Biochemist: The starting design is an antibody Fv against the fungal ubiquitin-like protein pmt3/smt3.

Target: MNDERSNASEEREEKKPVSTEHVNLKDGNEVFFKIKRGTALKKLMETYCERQGKNMAAVRFLVDGERIQPTQSPEDLDMEDGDTIEVMM

Starting design: VH: EVQLVESGGGLVQPGGSLRLSCAASGYTFGDYSIHWVRQAPGKGLEWVGYNDLFYGITNYNEKFKGRFTISSDKSKNTAYLQMNSLRAEDTAVYYCSRFDPDFGLDYWGQGTLVTVSS VL: DIQMTQSPSSLSASVGDRVTITCRASQAISNELAWYQQKPGKAPKLLIYSASKLATGVPSRFSGSGSGTDFTLTISSLQPEDFATYYCQESKQSSWTFGQGTKVEIK

How does it sit?

Structural biologist: Numbering each chain sequentially, heavy-chain Tyr55 nestles among target Met45, Met56, Ala57, Phe61 and Pro70. Heavy-chain Asp102 pairs with target Arg60, while the light chain meets target Lys54 and Asn55. All structures and binding effects here are computed estimates, untested by experiment.

Biochemist: Does heavy-chain Phe54Ser make a better binder than the start?

Structural biologist: No, a poorer one is predicted. Phe54 lies against target Arg67, Gln69 and Pro70, a surface serine is probably too small to cover. The candidate cannot be placed reliably.

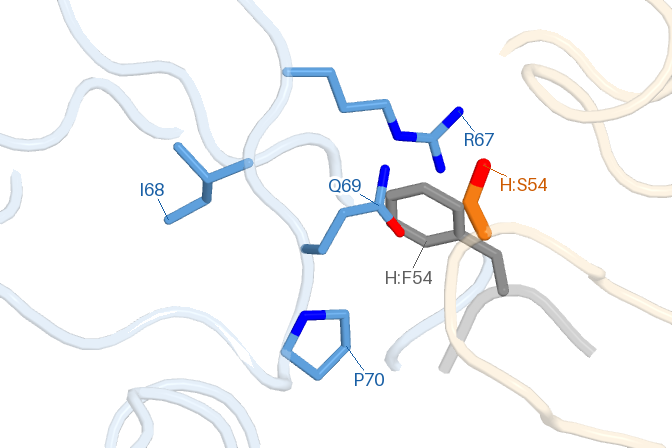
Heavy-chain Phe54Ser beside target Arg67, Gln69 and Pro70, with the old side chain gray, the new orange and target residues blue. Here and below, any dashes link polar atoms that lie close in one sampled model; the text goes by what most predictions agree on, which may be fewer bonds.

Biochemist: Does heavy-chain Thr58Ile strengthen or weaken the complex?

Structural biologist: Neither, by prediction. Neither side chain steadily touches the target, though light-chain Trp96 loses its packing against target Asn55. The starting design remains the current lead.

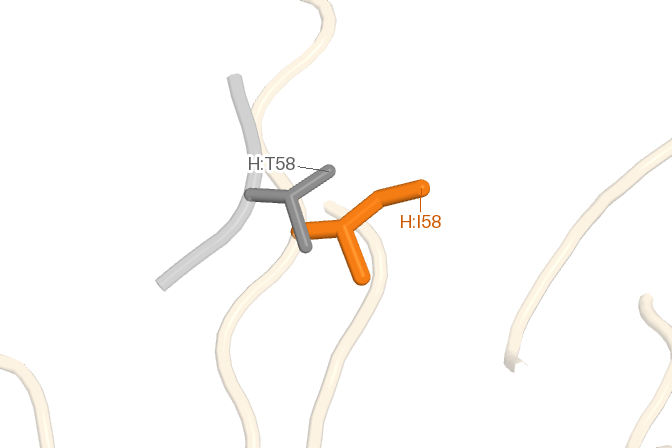
Heavy-chain Thr58Ile, with no target residue nearby.

Biochemist: Would heavy-chain Ser33Ala with Tyr55Phe bind better or worse?

Structural biologist: Worse; predicted binding drops, and the pose is uncertain. Ser33 only grazes target Ala57, whereas Tyr55 hydrogen-bonds to target Arg67 and the Val59 backbone. Losing its hydroxyl is a plausible cause, but neither mutation is isolated.

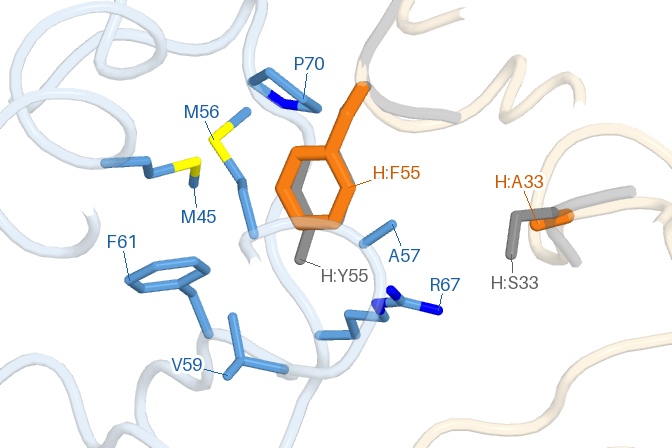
Heavy-chain Tyr55Phe and Ser33Ala with target Met45, Ala57, Val59, Phe61 and Arg67.

Biochemist: Is heavy-chain Ile57Phe with light-chain Gln93Asn good or bad news?

Structural biologist: Bad news: modeled binding suffers. Ile57 rests on target Met56, and Gln93's backbone hydrogen-bonds to target Asn55. The ring might crowd its site, but without a dependable pose, either mutation could be responsible.

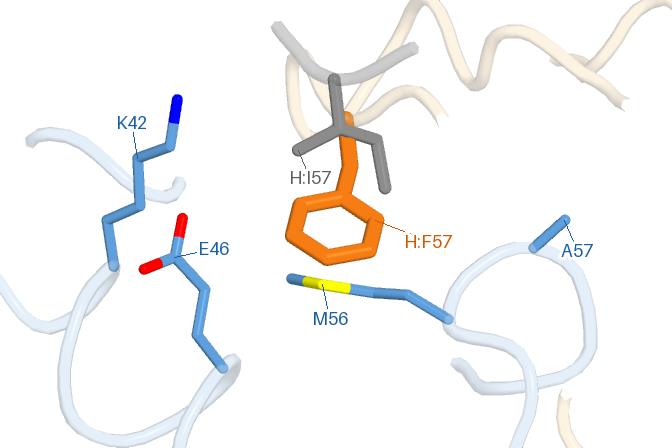
Heavy-chain Ile57Phe near target Lys42, Glu46 and Met56.

Biochemist: How does light-chain Trp96Arg stack up against the current lead?

Structural biologist: Behind it in predicted binding. Tryptophan packs against target Asn55, and the arginine candidate has no clear placement. A positive charge may be poorly accommodated here.

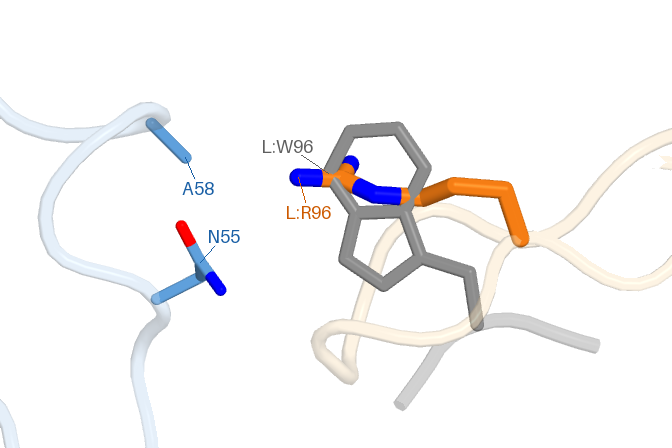
Light-chain Trp96Arg near target Asn55 and Ala58.

Biochemist: Does light-chain Trp96Met make a better binder?

Structural biologist: Yes, it is predicted to, and it becomes the current lead. Methionine only brushes target Asn55, so added contact cannot explain the gain. A smaller, flexible, uncharged side chain may simply fit more easily.

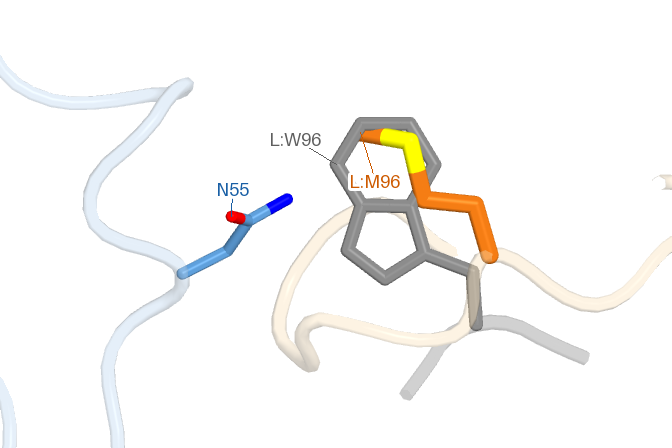
Light-chain Trp96Met beside target Asn55.

Biochemist: Do light-chain Glu32Met and Ser94Asn strengthen or weaken the complex?

Structural biologist: They strengthen the modeled complex, and both carry forward. Position 32 trades a salt bridge with target Lys54 for hydrophobic packing against Met89. Position 94, by now just skimming target Asn55, also skims Met56. The light-chain Ser91 backbone gains a hydrogen bond to target Asn55, while heavy-chain Tyr55 loses contact with target Ala57. Neither mutation can be credited alone.

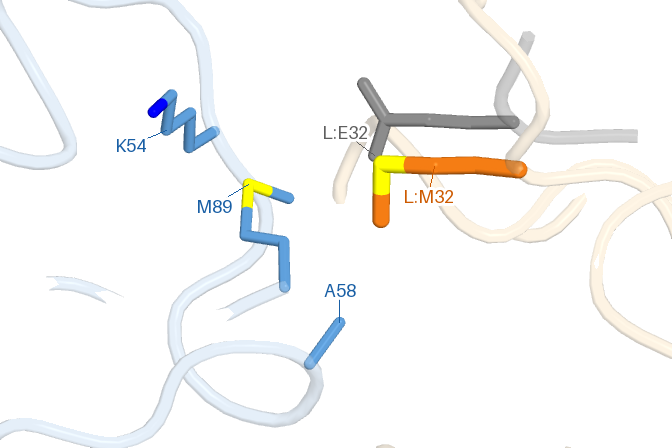
Light-chain Glu32Met near target Lys54, Ala58 and Met89.

Biochemist: Would heavy-chain Asp100Leu and Pro101Arg with light-chain Met32Phe and Asn94Gln bind better or worse?

Structural biologist: Far worse, by prediction, with no trustworthy pose. In the current lead, Asp100 forms a salt bridge with target Arg60, and Pro101 lies against target Ala58 and Arg60. Removing an acid and adding arginine could create repulsion, though the light-chain mutations might also disturb contacts with target Met89 and Asn55.

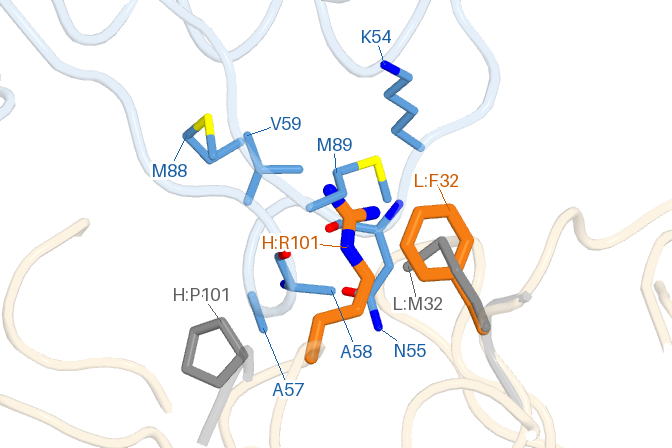
Heavy-chain Pro101Arg and light-chain Met32Phe, overlaid on the earlier pose, near target Lys54, Ala58 and Met89.

Biochemist: What is the news on heavy-chain Phe54Glu with Asp102Trp?

Structural biologist: Predicted binding suffers badly, and the placement is unresolved. Both the ring against target Arg67, Gln69 and Pro70 and an acid paired with target Arg60 are gone. Either loss could matter.

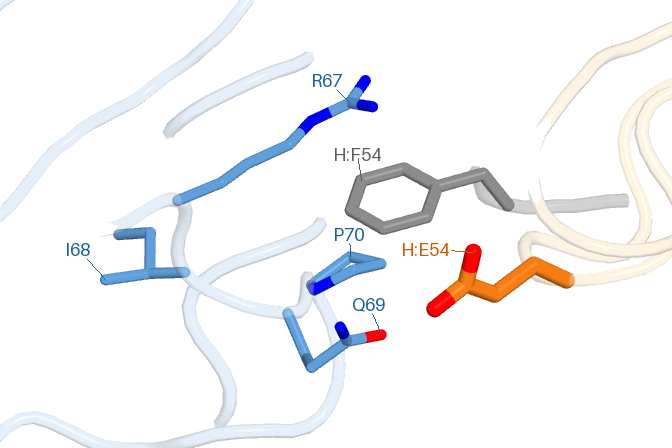
Heavy-chain Phe54Glu, overlaid on the earlier pose, beside target Arg67, Gln69 and Pro70.

Biochemist: How does heavy-chain Gly56Asp with Ile57Val compare with the current lead?

Structural biologist: Ahead in predicted binding, so both are kept. Asp56 retains glycine's backbone hydrogen bond to target Lys42 and adds a salt bridge to it. Val57 keeps contact with target Met56 and adds Glu46, while heavy-chain Tyr50 gains a hydrogen bond to the target Ala57 backbone. Charge pairing may help, but the contributions are not separated.

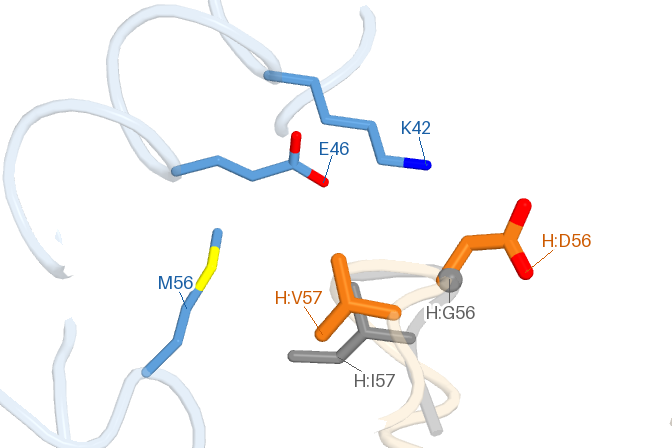
Heavy-chain Gly56Asp and Ile57Val with target Lys42, Glu46 and Met56.

Biochemist: Does heavy-chain Tyr50Arg with Phe99Ile make a better binder?

Structural biologist: No, a far poorer one is predicted, without a reliable pose. Tyr50 hydrogen-bonds to target Asn55 and Ala57, and Phe99 covers target Ala57 and Ala58. Broad rings may suit these small alanines better than the replacements do.

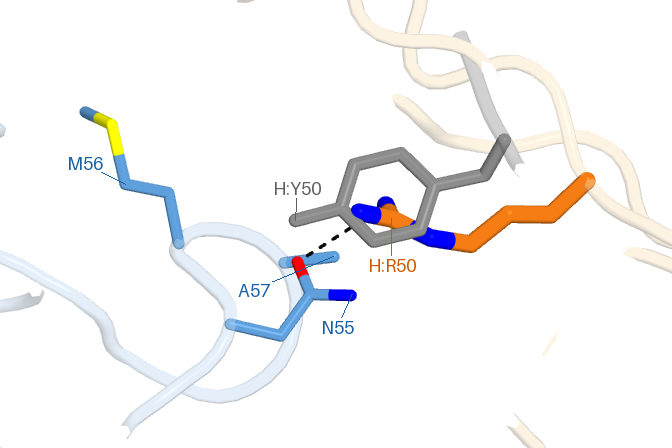
Heavy-chain Tyr50Arg near target Asn55, Met56 and Ala57.

Biochemist: Does heavy-chain Asp31Asn with light-chain Ala55His, Lys92Gln and Gln93Arg strengthen or weaken the complex?

Structural biologist: The set strengthens it in the predictions and joins the current lead. Where Gln93 made only glancing contact, Arg93 packs against target Gly53 and hydrogen-bonds to its backbone. Gln92 keeps a backbone bond with target Asn55 and removes a positive charge that initially sat near target Lys54. Asn31 now grazes target Arg67, and His55 makes no steady contact.

Meanwhile, heavy-chain Tyr50 loses its bond to target Ala57, and heavy-chain Val57 loses its packing. No single mutation is shown to be responsible.

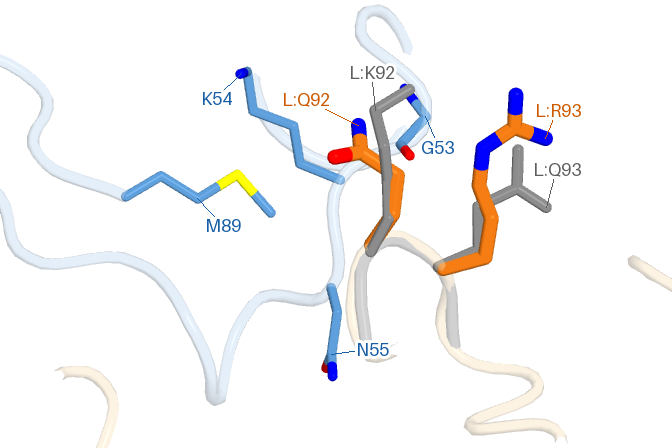
Light-chain Lys92Gln and Gln93Arg near target Gly53, Lys54 and Asn55.

Biochemist: Would light-chain Ser30Gly bind better or worse?

Structural biologist: Neither; expected binding is about the same. The position has no lasting target contact either way, and serine stays.

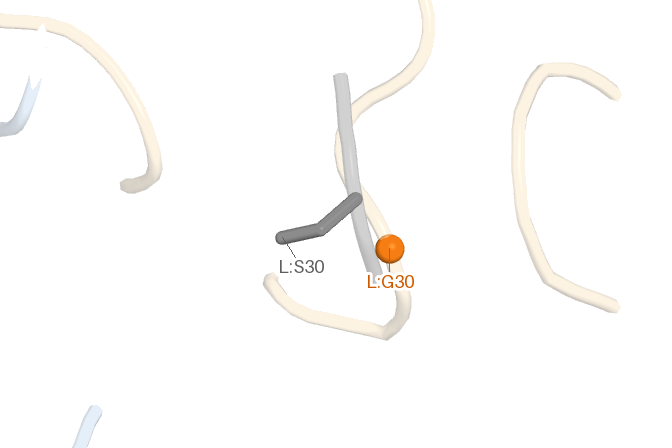
Light-chain Ser30Gly, with no target residue nearby.

Biochemist: Is heavy-chain Asp52Ser with light-chain Asn31Ile good or bad news?

Structural biologist: Bad news: predicted binding falls. Position 52 loses its faint touch on target Ala57, while position 31 stays out of contact. Hydrogen bonds also disappear between heavy-chain Tyr50 and target Asn55, and between the heavy-chain Asp56 backbone and target Lys42.

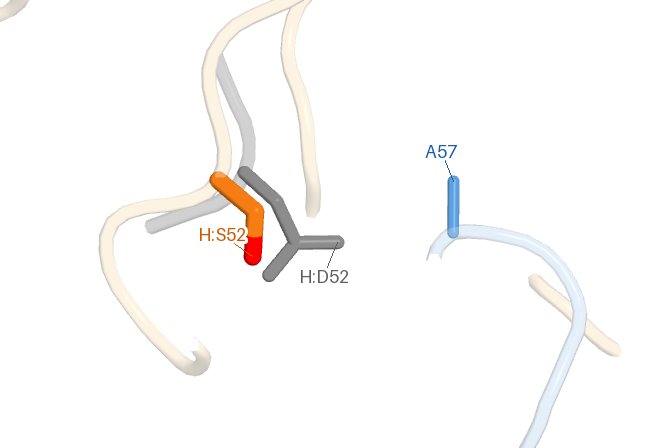
Heavy-chain Asp52Ser beside target Ala57.

Biochemist: How does heavy-chain Asp52Ser alone stack up?

Structural biologist: Behind the current lead, as modeled. The touch on target Ala57 goes again, although heavy-chain Asp56 regains a salt bridge with target Lys42 that the current lead lacks. The contacts explain this poorly; perhaps Asp52 helps shape its loop.

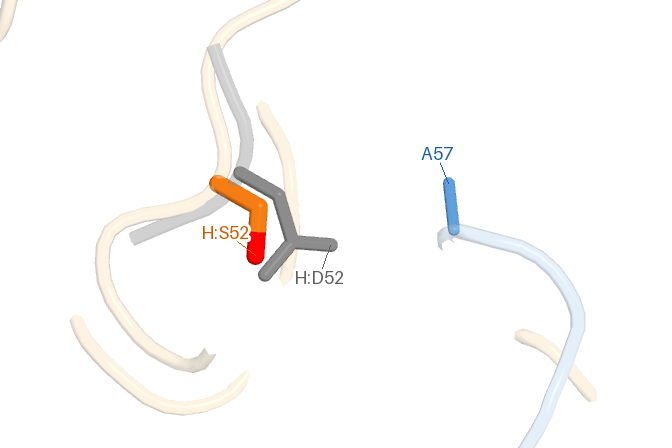
Heavy-chain Asp52Ser near target Ala57.

Biochemist: Does light-chain Asn31Ile with Lys53Ser make a better binder?

Structural biologist: No, it is predicted to be on par. Neither position engages the target before or after, and the current lead stands.

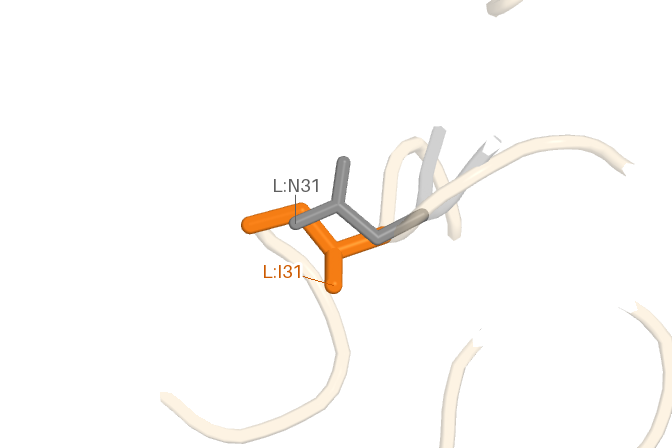
Light-chain Asn31Ile, with no target residue nearby.

Biochemist: Does light-chain Asn31Ile alone strengthen or weaken the complex?

Structural biologist: Neither, by prediction, so it is not kept. It again makes no steady contact, which points to heavy-chain Asp52Ser as the liability in their pairing.

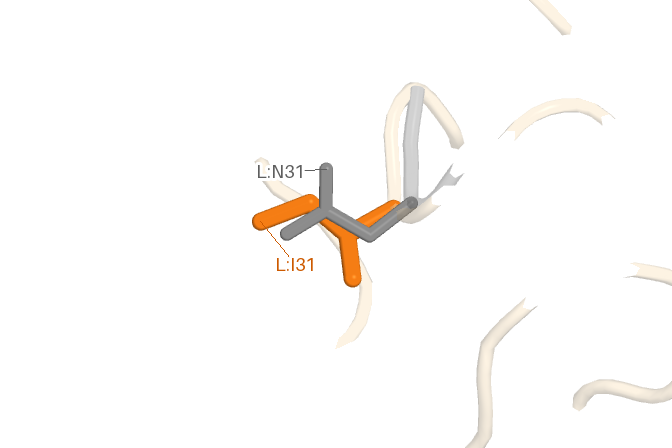
Light-chain Asn31Ile, with no target residue close enough to show.

Biochemist: Would heavy-chain Pro101Val with Asp102Trp bind better or worse?

Structural biologist: Far worse; computed binding drops sharply, and no convincing pose emerges. Pro101 fits against target Ala58 and Arg60, and Asp102 pairs with that arginine. Losing proline's rigidity, losing the charge or adding bulk could each contribute.

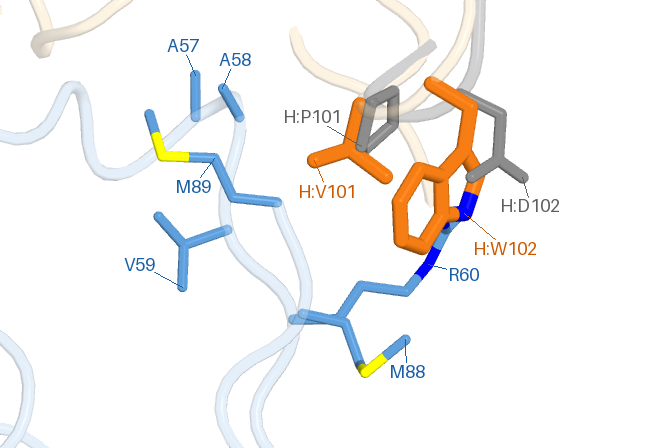
Heavy-chain Pro101Val and Asp102Trp, overlaid on the earlier pose, near target Ala58, Arg60 and Met89.

Biochemist: Which design comes out best overall?

Structural biologist: The one carrying heavy-chain Asp31Asn, Gly56Asp and Ile57Val with light-chain Glu32Met, Ala55His, Lys92Gln, Gln93Arg, Ser94Asn and Trp96Met. It is predicted to bind far better than the start, with a confidently modeled interface.

Final design: VH: EVQLVESGGGLVQPGGSLRLSCAASGYTFGNYSIHWVRQAPGKGLEWVGYNDLFYDVTNYNEKFKGRFTISSDKSKNTAYLQMNSLRAEDTAVYYCSRFDPDFGLDYWGQGTLVTVSS VL: DIQMTQSPSSLSASVGDRVTITCRASQAISNMLAWYQQKPGKAPKLLIYSASKLHTGVPSRFSGSGSGTDFTLTISSLQPEDFATYYCQESQRNSMTFGQGTKVEIK

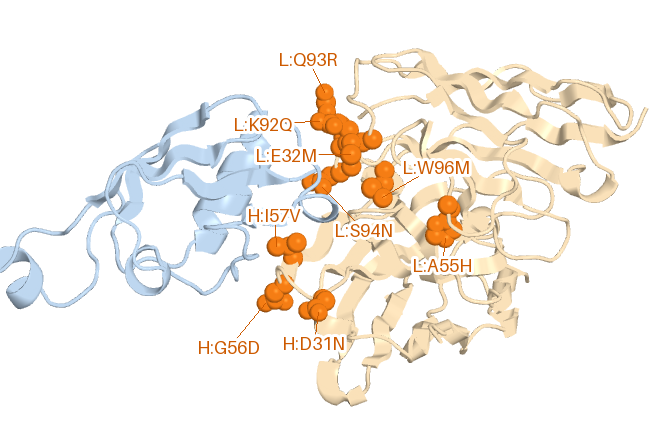
The final complex, with the target pale blue, the binder pale orange and side chains that differ from the start as orange spheres.

Biochemist: So what does this target want from a binder?

Structural biologist: The predictions favor an aromatic heavy-chain core: Phe54 against target Arg67, Gln69 and Pro70; Tyr55, with its hydrogen-bonding hydroxyl, among target Met45, Met56 and Phe61; and Tyr50 and Phe99 over target Asn55, Ala57 and Ala58. They also favor heavy-chain Pro101 and acidic Asp102 at target Arg60, heavy-chain Asp56 near target Lys42, and keeping heavy-chain Asp52 despite its scant contact.

On the light chain, they favor methionine over tryptophan or arginine at 96, and backbone hydrogen bonds from 91 and 92 to target Asn55. Hydrophobic Met32 against target Met89 and long Arg93 reaching target Gly53 also look suitable, though both arrive with other mutations.

They argue against replacing the core rings, or trading the acids near target Arg60 for hydrophobic bulk. Mutations confined to positions without target contact leave predicted binding about the same.